A flat, greasy patch on a protein is easy to cover and hard to hold. Nonpolar side chains must fill it without crowding one another, and any charged group brought along needs a suitable partner. This target, an MPN domain-containing protein, poses that problem with an added twist: its oily helix surface is fringed by basic residues on one side and acidic ones on another. The sequence used here may be only one domain of the full protein.

Target sequence: MLHVVQRKDTLDKIGYEELVDIDGIGETKACQILASFELARRYFGKKDVKITFPSDVLPFVRDISDKRQEHFVCLALNGANEVIGNRVVTVGLLNSNQVHPREVFSDAIVDRAASIILVHNHPSGDTEPSQEDIAITKRLVQAGELLGIKIHDHVIMSKNGYTSMKERGVI

The binder is a minibinder of 72 residues, built as three helices, with a run of glutamates at the front and a run of arginines near the end.

Starting binder sequence: EEEEEEEEEEMLKPLEALAKIFGDKELARKVEKLKKAMEEGKEFEAMDIYIEIEDLVIELIRERRRRRRRRQ

The predicted pose of the binder on its target:
Amino acid sequence: MLHVVQRKDTLDKIGYEELVDIDGIGETKACQILASFELARRYFGKKDVKITFPSDVLPFVRDISDKRQEHFVCLALNGANEVIGNRVVTVGLLNSNQVHPREVFSDAIVDRAASIILVHNHPSGDTEPSQEDIAITKRLVQAGELLGIKIHDHVIMSKNGYTSMKERGVI
Amino acid sequence: EEEEEEEEEEMLKPLEALAKIFGDKELARKVEKLKKAMEEGKEFEAMDIYIEIEDLVIELIRERRRRRRRRQ
């Protein structure tokens, strides 16, 4: 479940009557302000479940960006490239034993994913792939080919940004 | 794309207006940072800034309403 859905304070506690009480906010401006909060809620929280670009994954994994340990996440997608599953596969230093195809794909198979996207964070703030990140990614791509579950990308993220392995030519 | 740009403007203009109405320098600074993050495609940064703006606006509204209720 995505934590972004928990942002309700503006809509639940601030309404039209609260806004029009403030000097400089009339009826028209109050409505515009409420509409802007609703648009922003949709823009940032439920803007689109469809993944077209690497950055589209970020709303689904925002909660791991500032974690102090590496979290490896698998996003399961349907045939329309819409997110249908979001699961943490492992926590801690990533190596080939902890990020094994059976661990990555078991939940994807249960979710009936047509494809997946892999994401993990770097607590250091640096998003450059390590040699181990690259090796793990290539092995998982090979496993996905055997299983018929395509890996669209592996995104490395931090609070400073992200790096797409597909854009880097690894996938 | 033209539709997405219009949605961004509809979201940003009321926030800019709020910064002027409240006269709050921190709110104005955060709205400018949000605008830059959105223009640069830094969606994660933009989300964080927006949450901060929401929290600040809520506090500013509540503070104005508390002062008004005390006078009545």

On the target, the greasy stretch includes I33, F37, L39, A40, Y43 and F44 on helices, with V49, P59 and F60 close by. K29, K46 and K47 supply positive charge, while D12, E18, D21 and D23 supply negative charge. Every structure and every outcome below is computed; nothing has been measured at the bench. At the outset, the prediction cannot place the starting binder on the target with any confidence.

The first variant makes three edits: E to M at position 7 and L to F at position 15, both on the binder's first helix, and D to A at position 48 on its third. With no reliable placement, none of the old residues has a contact worth describing. Predicted binding is stronger, and all three edits are carried forward. M7 now rests against the target's L39 and Y43, F15 reaches L11, F37 and A40, and A48 sits against P59 and F60. A likely reason is that nonpolar side chains suit this oily surface better than the two acids did, though the edits were not tested separately.

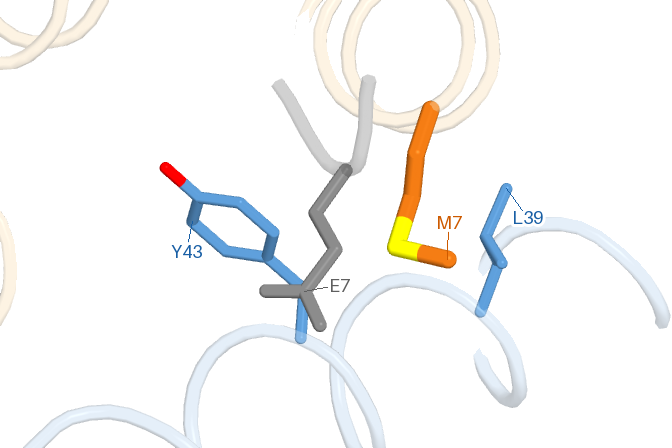
Close-up of E7M, with the old side chain in gray, the new one in orange and the target's L39 and Y43 in blue. Only one of the repeated predictions is pictured each time, with dashes for its possible hydrogen bonds; the text goes by what most predictions agree on, which may be fewer bonds.

Next come E to R at position 8, F to I at position 44 and M to Y at position 47. E8, on the first helix, touches the target's Y43 and hydrogen-bonds to it. F44, on the third helix, spreads over V49, K50, I51, D56, P59 and F60, and M47 touches F44, V49 and F60. This variant outperforms the working design in silico, so R8, I44 and Y47 join it. R8 still touches Y43, I44 keeps a smaller set of contacts (V49, D56 and F60), and Y47 adds V83, including a hydrogen bond to its backbone. Tyrosine probably helps by offering an aromatic ring and a polar group together, but the gain belongs to the trio.

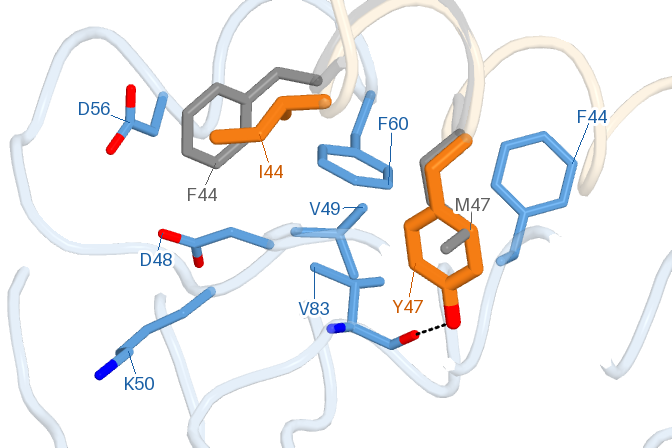
Close-up of F44I and M47Y beside the target's F44, D48, V49, K50, D56, F60 and V83.

A single edit follows: E to Q at position 45, on the third helix, where the glutamate touches the target's P59. Predicted affinity is essentially unchanged, and the working design keeps E45. Q45 touches P59 just as before. The two side chains are nearly the same size, and the contact with proline probably does not depend on the charge.

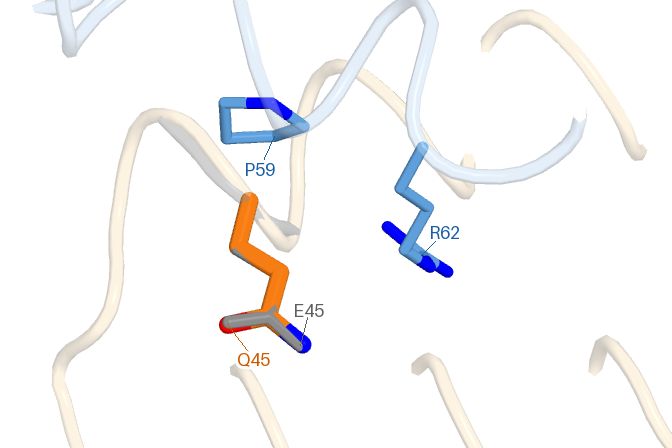
Close-up of E45Q, with the target's P59 and R62.

Now Y to W at position 47. The tyrosine touches the target's F44, V49, F60 and V83, and hydrogen-bonds to the backbone of V83. The edit is predicted to diminish binding by a large margin, so Y47 stays. W47 keeps F44 and picks up P59, but loses V49, F60 and V83, hydrogen bond included. Tryptophan is aromatic too, so a ring alone is evidently not enough; its greater bulk may be what costs it the tyrosine's place.

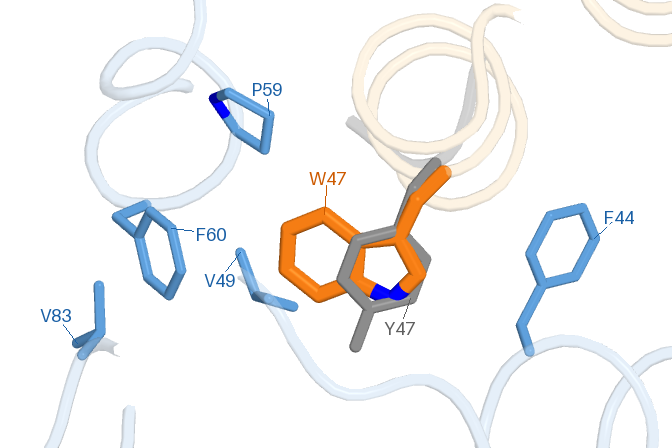
Close-up of Y47W, with the target's F44, V49, P59, F60 and V83.

Three edits on the first helix come together: R to F at position 8, E to A at position 10 and L to R at position 18. R8 touches the target's Y43, E10 makes a hydrogen bond to S36 through its own backbone, and L18 sits against I33 and F37. Predicted binding is far weaker, and none of the three is kept. F8 has almost no contact with Y43, A10 loses the bond to S36, and R18 touches K29 and I33 but no longer F37. Bringing arginine's positive charge up to K29 is one plausible cost, though the variant cannot say which edit does the harm.

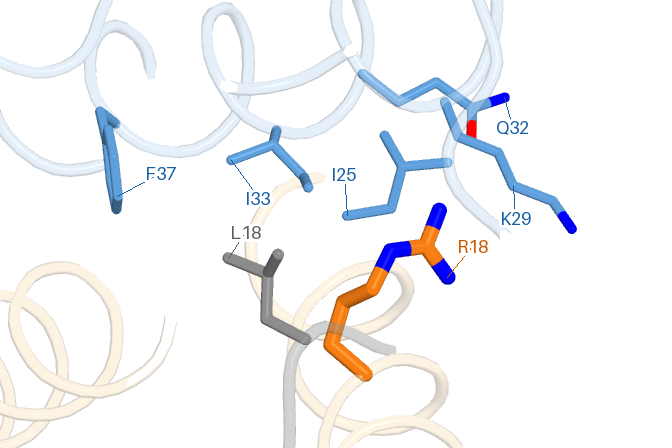
Close-up of L18R, with the target's I25, K29, Q32, I33 and F37.

The next variant combines R to N at position 8, A to L at position 46 and E to K at position 54. R8 touches the target's Y43 and A46 touches its F44. E54, further along the third helix, touches T10 and L11 and hydrogen-bonds to the backbone of L11. The combination underperforms in silico by a wide margin, and the working design is unchanged. N8 all but loses Y43, L46 still touches F44, and K54 moves to F37 with no hydrogen bond to L11. That lost bond may contribute, but the three edits cannot be untangled here.

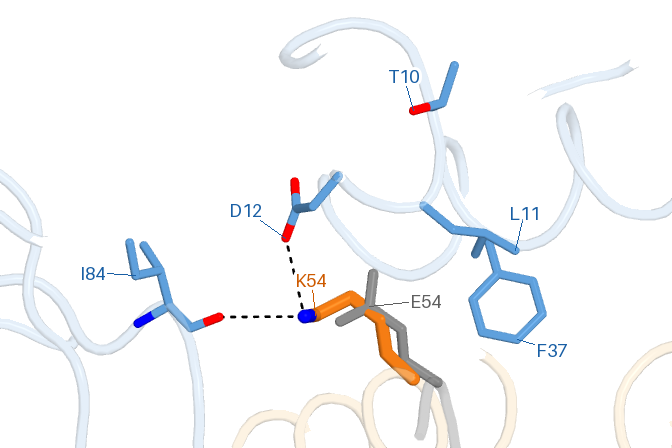
Close-up of E54K, with the target's T10, L11, D12, F37 and I84.

Position 54 is then edited alone, E to H, starting from the same glutamate with its contacts to the target's T10 and L11. This time predicted affinity is higher, and H54 enters the working design. The histidine touches L11, D12 and F37, and hydrogen-bonds to the backbone of D12. It likely works because its ring can lie against nonpolar neighbors while still offering a polar group. Elsewhere, the backbone of the binder's P14 gains a hydrogen bond to the target's S36.

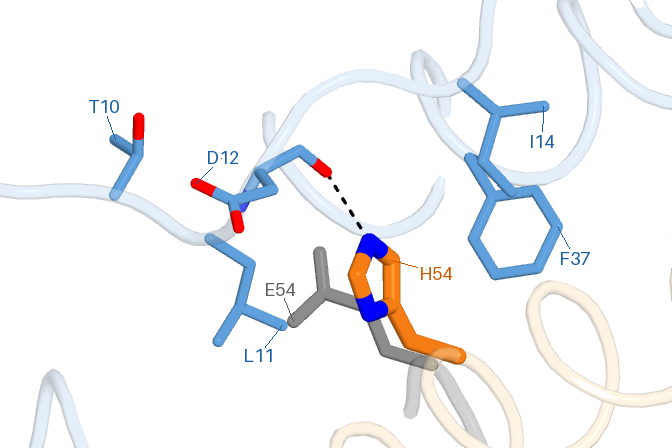
Close-up of E54H, with the target's T10, L11, D12, I14 and F37.

Another trio: M to W at position 7, L to Y at position 18 and I to K at position 51. M7 touches the target's Y43, L18 touches I33 and F37, and I51, on the third helix, lies against L11, F60 and V83. The variant is predicted to bind far more weakly, and all three edits are dropped. W7 touches R42 as well as Y43, and Y18 trades F37 for a hydrogen bond to S36. K51, however, is left with only marginal contact near V83 and I84. A charged lysine is probably a poor stand-in for isoleucine in such an oily spot, although the other two edits may share the blame.

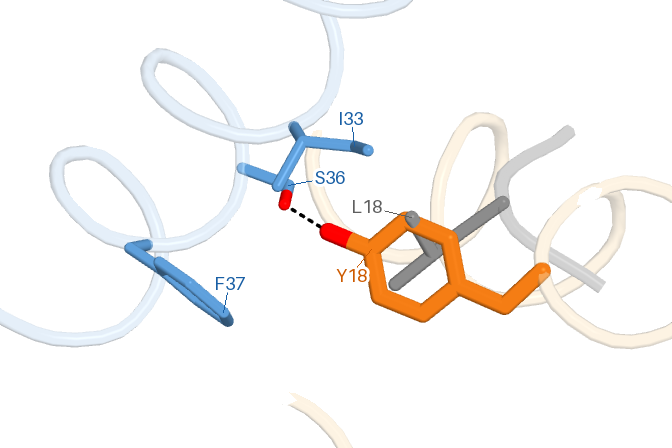
Close-up of L18Y, with the target's I33, S36 and F37.

A to F at position 46 is tested by itself. The alanine, in the middle of the interface on the third helix, touches the target's F44. Predicted binding falls sharply, and A46 remains. The curious part is that F46 makes more contacts of its own, reaching A40, Y43 and F44. Meanwhile the binder's E4 loses its salt bridge with the target's K47, and M7 loses Y43. Phenylalanine is much larger than alanine, so it may gain its contacts by displacing its neighbors.

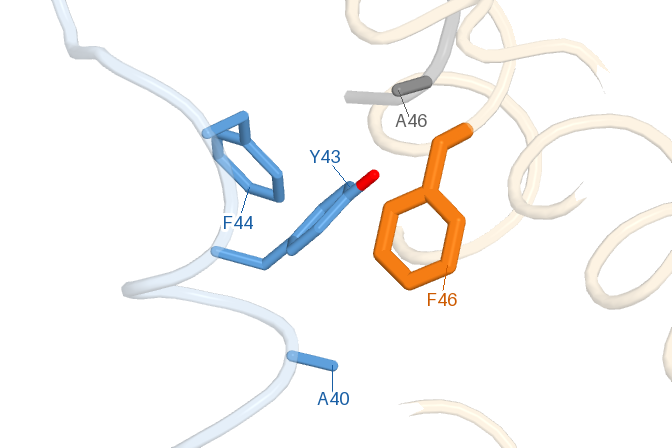
Close-up of A46F, with the target's A40, Y43 and F44.

Two edits on the third helix follow: A to I at position 48 and E to Q at position 52. A48 touches the target's P59 and F60, while E52 has only slight contact with P59. The pair is predicted to be far worse for binding, and the working design keeps both old residues. I48 leaves P59 and F60 for I84, and Q52 has no lasting contact with the target. The extra bulk at 48 is the likelier problem, given how little E52 touched, but the pair does not prove it.

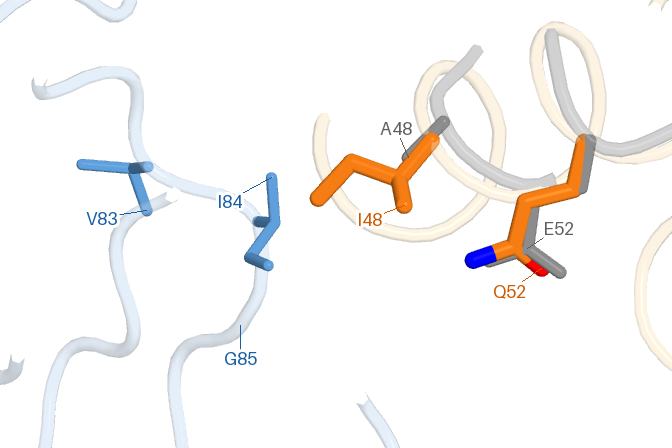
Close-up of A48I and E52Q near the target's V83, I84 and G85, with the old binder laid onto the new pose.

A to I at position 48 returns in new company, with L to D at position 34 and Y to I at position 50. L34, on the second helix, only grazes the target's F44. A48 touches P59 and F60, and Y50 touches L11, F37, A40 and F44. In silico, this variant falls far behind the working design, which stays put. D34 makes no lasting contact, I48 keeps P59 but not F60, and the whole binder shifts on the target. I50 touches the same four residues as the tyrosine did, so contacts at that position do not explain the drop. Bulk at 48 is again a suspect, not a proven cause.

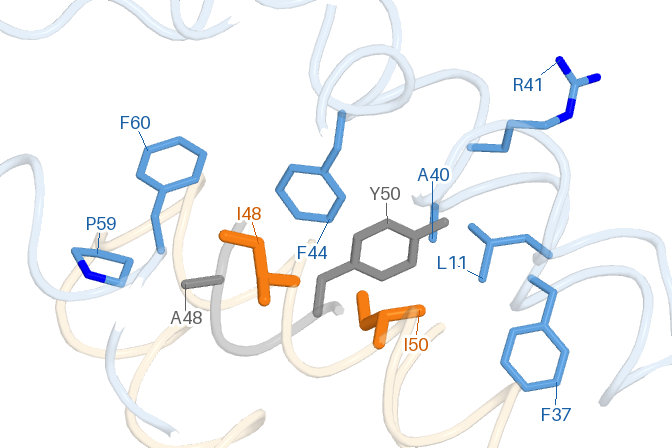
Close-up of Y50I and A48I, with the target's L11, F37, A40, R41, F44, P59 and F60.

I to E at position 44 is a lone edit. The isoleucine sits against the target's V49, D56 and F60. Predicted affinity is far lower, and I44 stays. The prediction no longer settles on a dependable placement, so there are no new contacts to interpret. A negative charge is a likely misfit here, among nonpolar side chains and beside the target's own acid, D56.

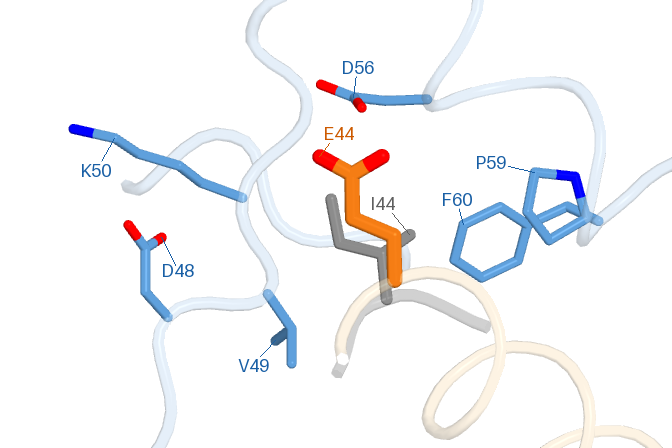
Close-up of I44E, with the variant laid onto the earlier design's pose and the target's D48, V49, K50, D56, P59 and F60 shown.

One edit on each helix comes next: F to L at position 22, M to G at position 38 and Y to L at position 50. F22 touches the target's I25 and I33, M38 touches Y43, and Y50 touches L11, F37, A40 and F44. Predicted binding is weaker, a plain loss rather than a collapse, and nothing is carried forward. L22 now meets I22, G38 barely reaches F44, and L50 exchanges F44 for R41 as the pose shifts. All three edits shrink the side chain, so the interface may simply be less well filled.

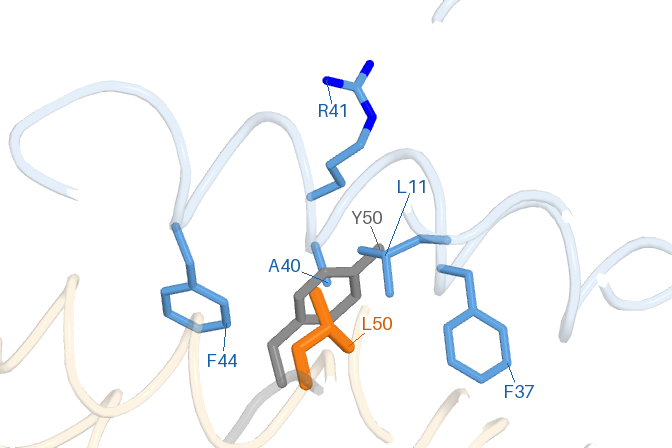
Close-up of Y50L, with the target's L11, F37, A40, R41 and F44.

Two conservative edits follow, I to M at position 21 and R to K at position 65. I21, on the first helix, touches the target's K29 and I33. R65, late in the third, touches E18 and I22 and forms a salt bridge with D21. The prediction barely distinguishes this variant from the working design, which keeps I21 and R65. M21 adds Q32 to its contacts, and K65 moves its salt bridge to E18. Each swap preserves the basic character of the side chain, nonpolar at 21 and positive at 65, which probably explains the tie.

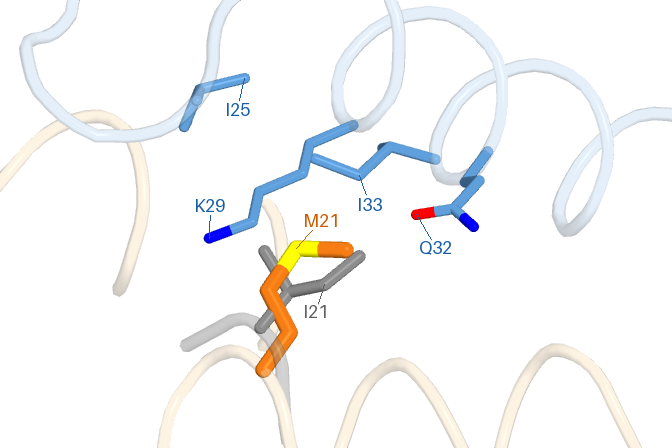
Close-up of I21M, with the target's I25, K29, Q32 and I33.

L to T at position 18 is paired with L to K at position 34. L18 touches the target's I33 and F37, while L34 only skims F44. The pair is predicted to diminish binding greatly, and both leucines stay. T18 keeps I33, loses F37 and gains a hydrogen bond to S36; K34 has no lasting contact, and the pose shifts. A polar group at 18 may suit this oily patch poorly even with that new bond, but K34 could also be involved.

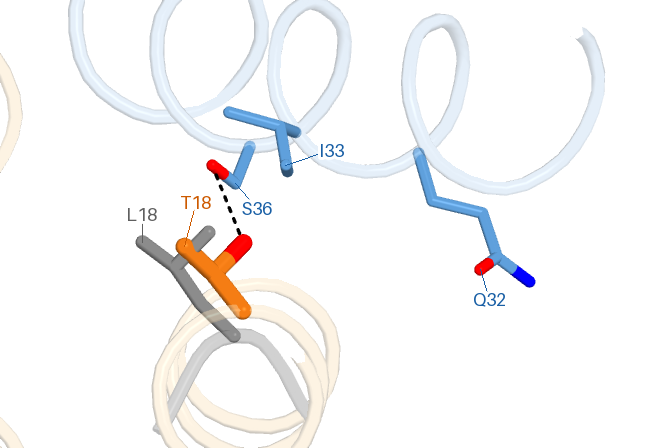
Close-up of L18T near the target's Q32, I33 and S36, with the old binder laid onto the new pose.

Position 18 changes again, L to V, alongside R to K at position 68. The leucine has the same contacts with I33 and F37. R68, near the end of the third helix, touches the target's D21, hydrogen-bonds to its backbone and forms salt bridges with D21 and D23. Together the edits are predicted to boost binding, and V18 and K68 are both adopted. V18 touches only I33, and K68 keeps the hydrogen bond and both salt bridges. Valine is close to threonine in size but nonpolar, which may be why it fares better, though each came with a different partner.

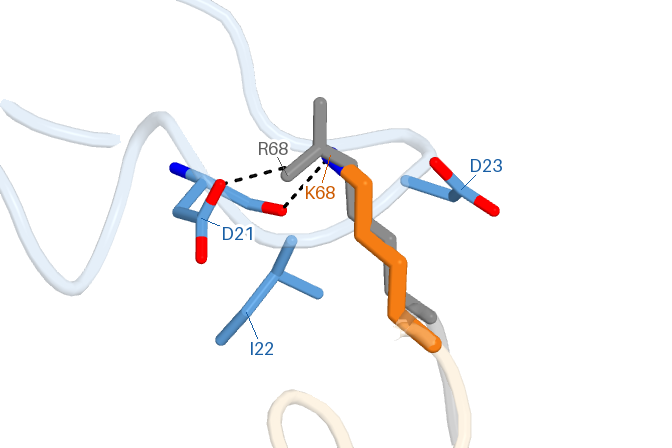
Close-up of R68K, with the target's D21, I22 and D23.

The last variant joins E to D at position 52 with I to R at position 58. E52 has little contact with the target's P59, and I58, on the third helix, touches D12 and I14. Predicted affinity is about level with the working design, which is left as it was. D52 makes no lasting contact. R58 still touches I14, and adds a salt bridge with E18 and a hydrogen bond to the backbone of K13. The new charge pairing may roughly offset the nonpolar side chain it replaces.

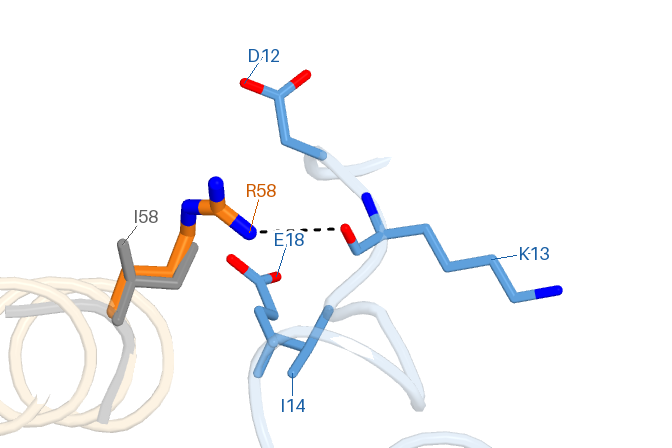
Close-up of I58R, with the target's D12, K13, I14 and E18.

The overall best is therefore the working design as it stood after V18 and K68 came in. It carries M7, R8, F15, V18, I44, Y47, A48, H54 and K68, and its predicted binding is far stronger than the start's, now with a confident placement.

Final binder sequence: EEEEEEMREEMLKPFEAVAKIFGDKELARKVEKLKKAMEEGKEIEAYAIYIEIHDLVIELIRERRRRKRRRQ

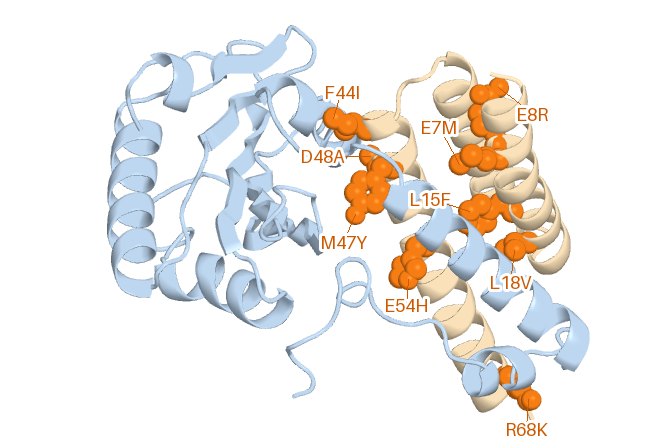
The whole final complex, with the target in pale blue, the binder in pale orange and the side chains that differ from the start as orange spheres.

What the predictions favor for this target is a nonpolar core with sharply limited room. On the binder's first helix, M7, M11, F15, I21 and F22 cover the greasy run from I25 to F44, and position 18 does well with a modest nonpolar residue. Arginine, tyrosine and threonine at 18 all appear in much weaker variants, though always beside other edits.

On the third helix, position 44 wants a nonpolar side chain against the target's V49 and F60; glutamate alone undoes the predicted placement. Position 47 wants tyrosine, which joins ring contacts to a hydrogen bond with V83, and tryptophan does not replace it. Position 46 should stay small, since phenylalanine alone is costly. Position 48 probably should too, although isoleucine was tried there only in company. Y50 is best left alone for now, because both of its replacements came in weaker combinations.

Further along, position 54 favors histidine, with its ring near F37 and its hydrogen bond to D12. Beyond it, the binder's basic tail answers the target's acids: R62 pairs with D12, R65 with E18 and D21, K68 with D21 and D23, and R71 with D23. Lysine seems able to stand in for arginine at 65 and 68. At the other end, E4 pairs with the target's K47, a contact missing from several of the weaker variants.

The things to avoid are charge in the oily center, bulk where alanine fits, and the assumption that more contacts mean better binding. F46 touches more of the target than A46 and is still predicted to be far worse, while V18 touches less than L18 in a variant predicted to be better.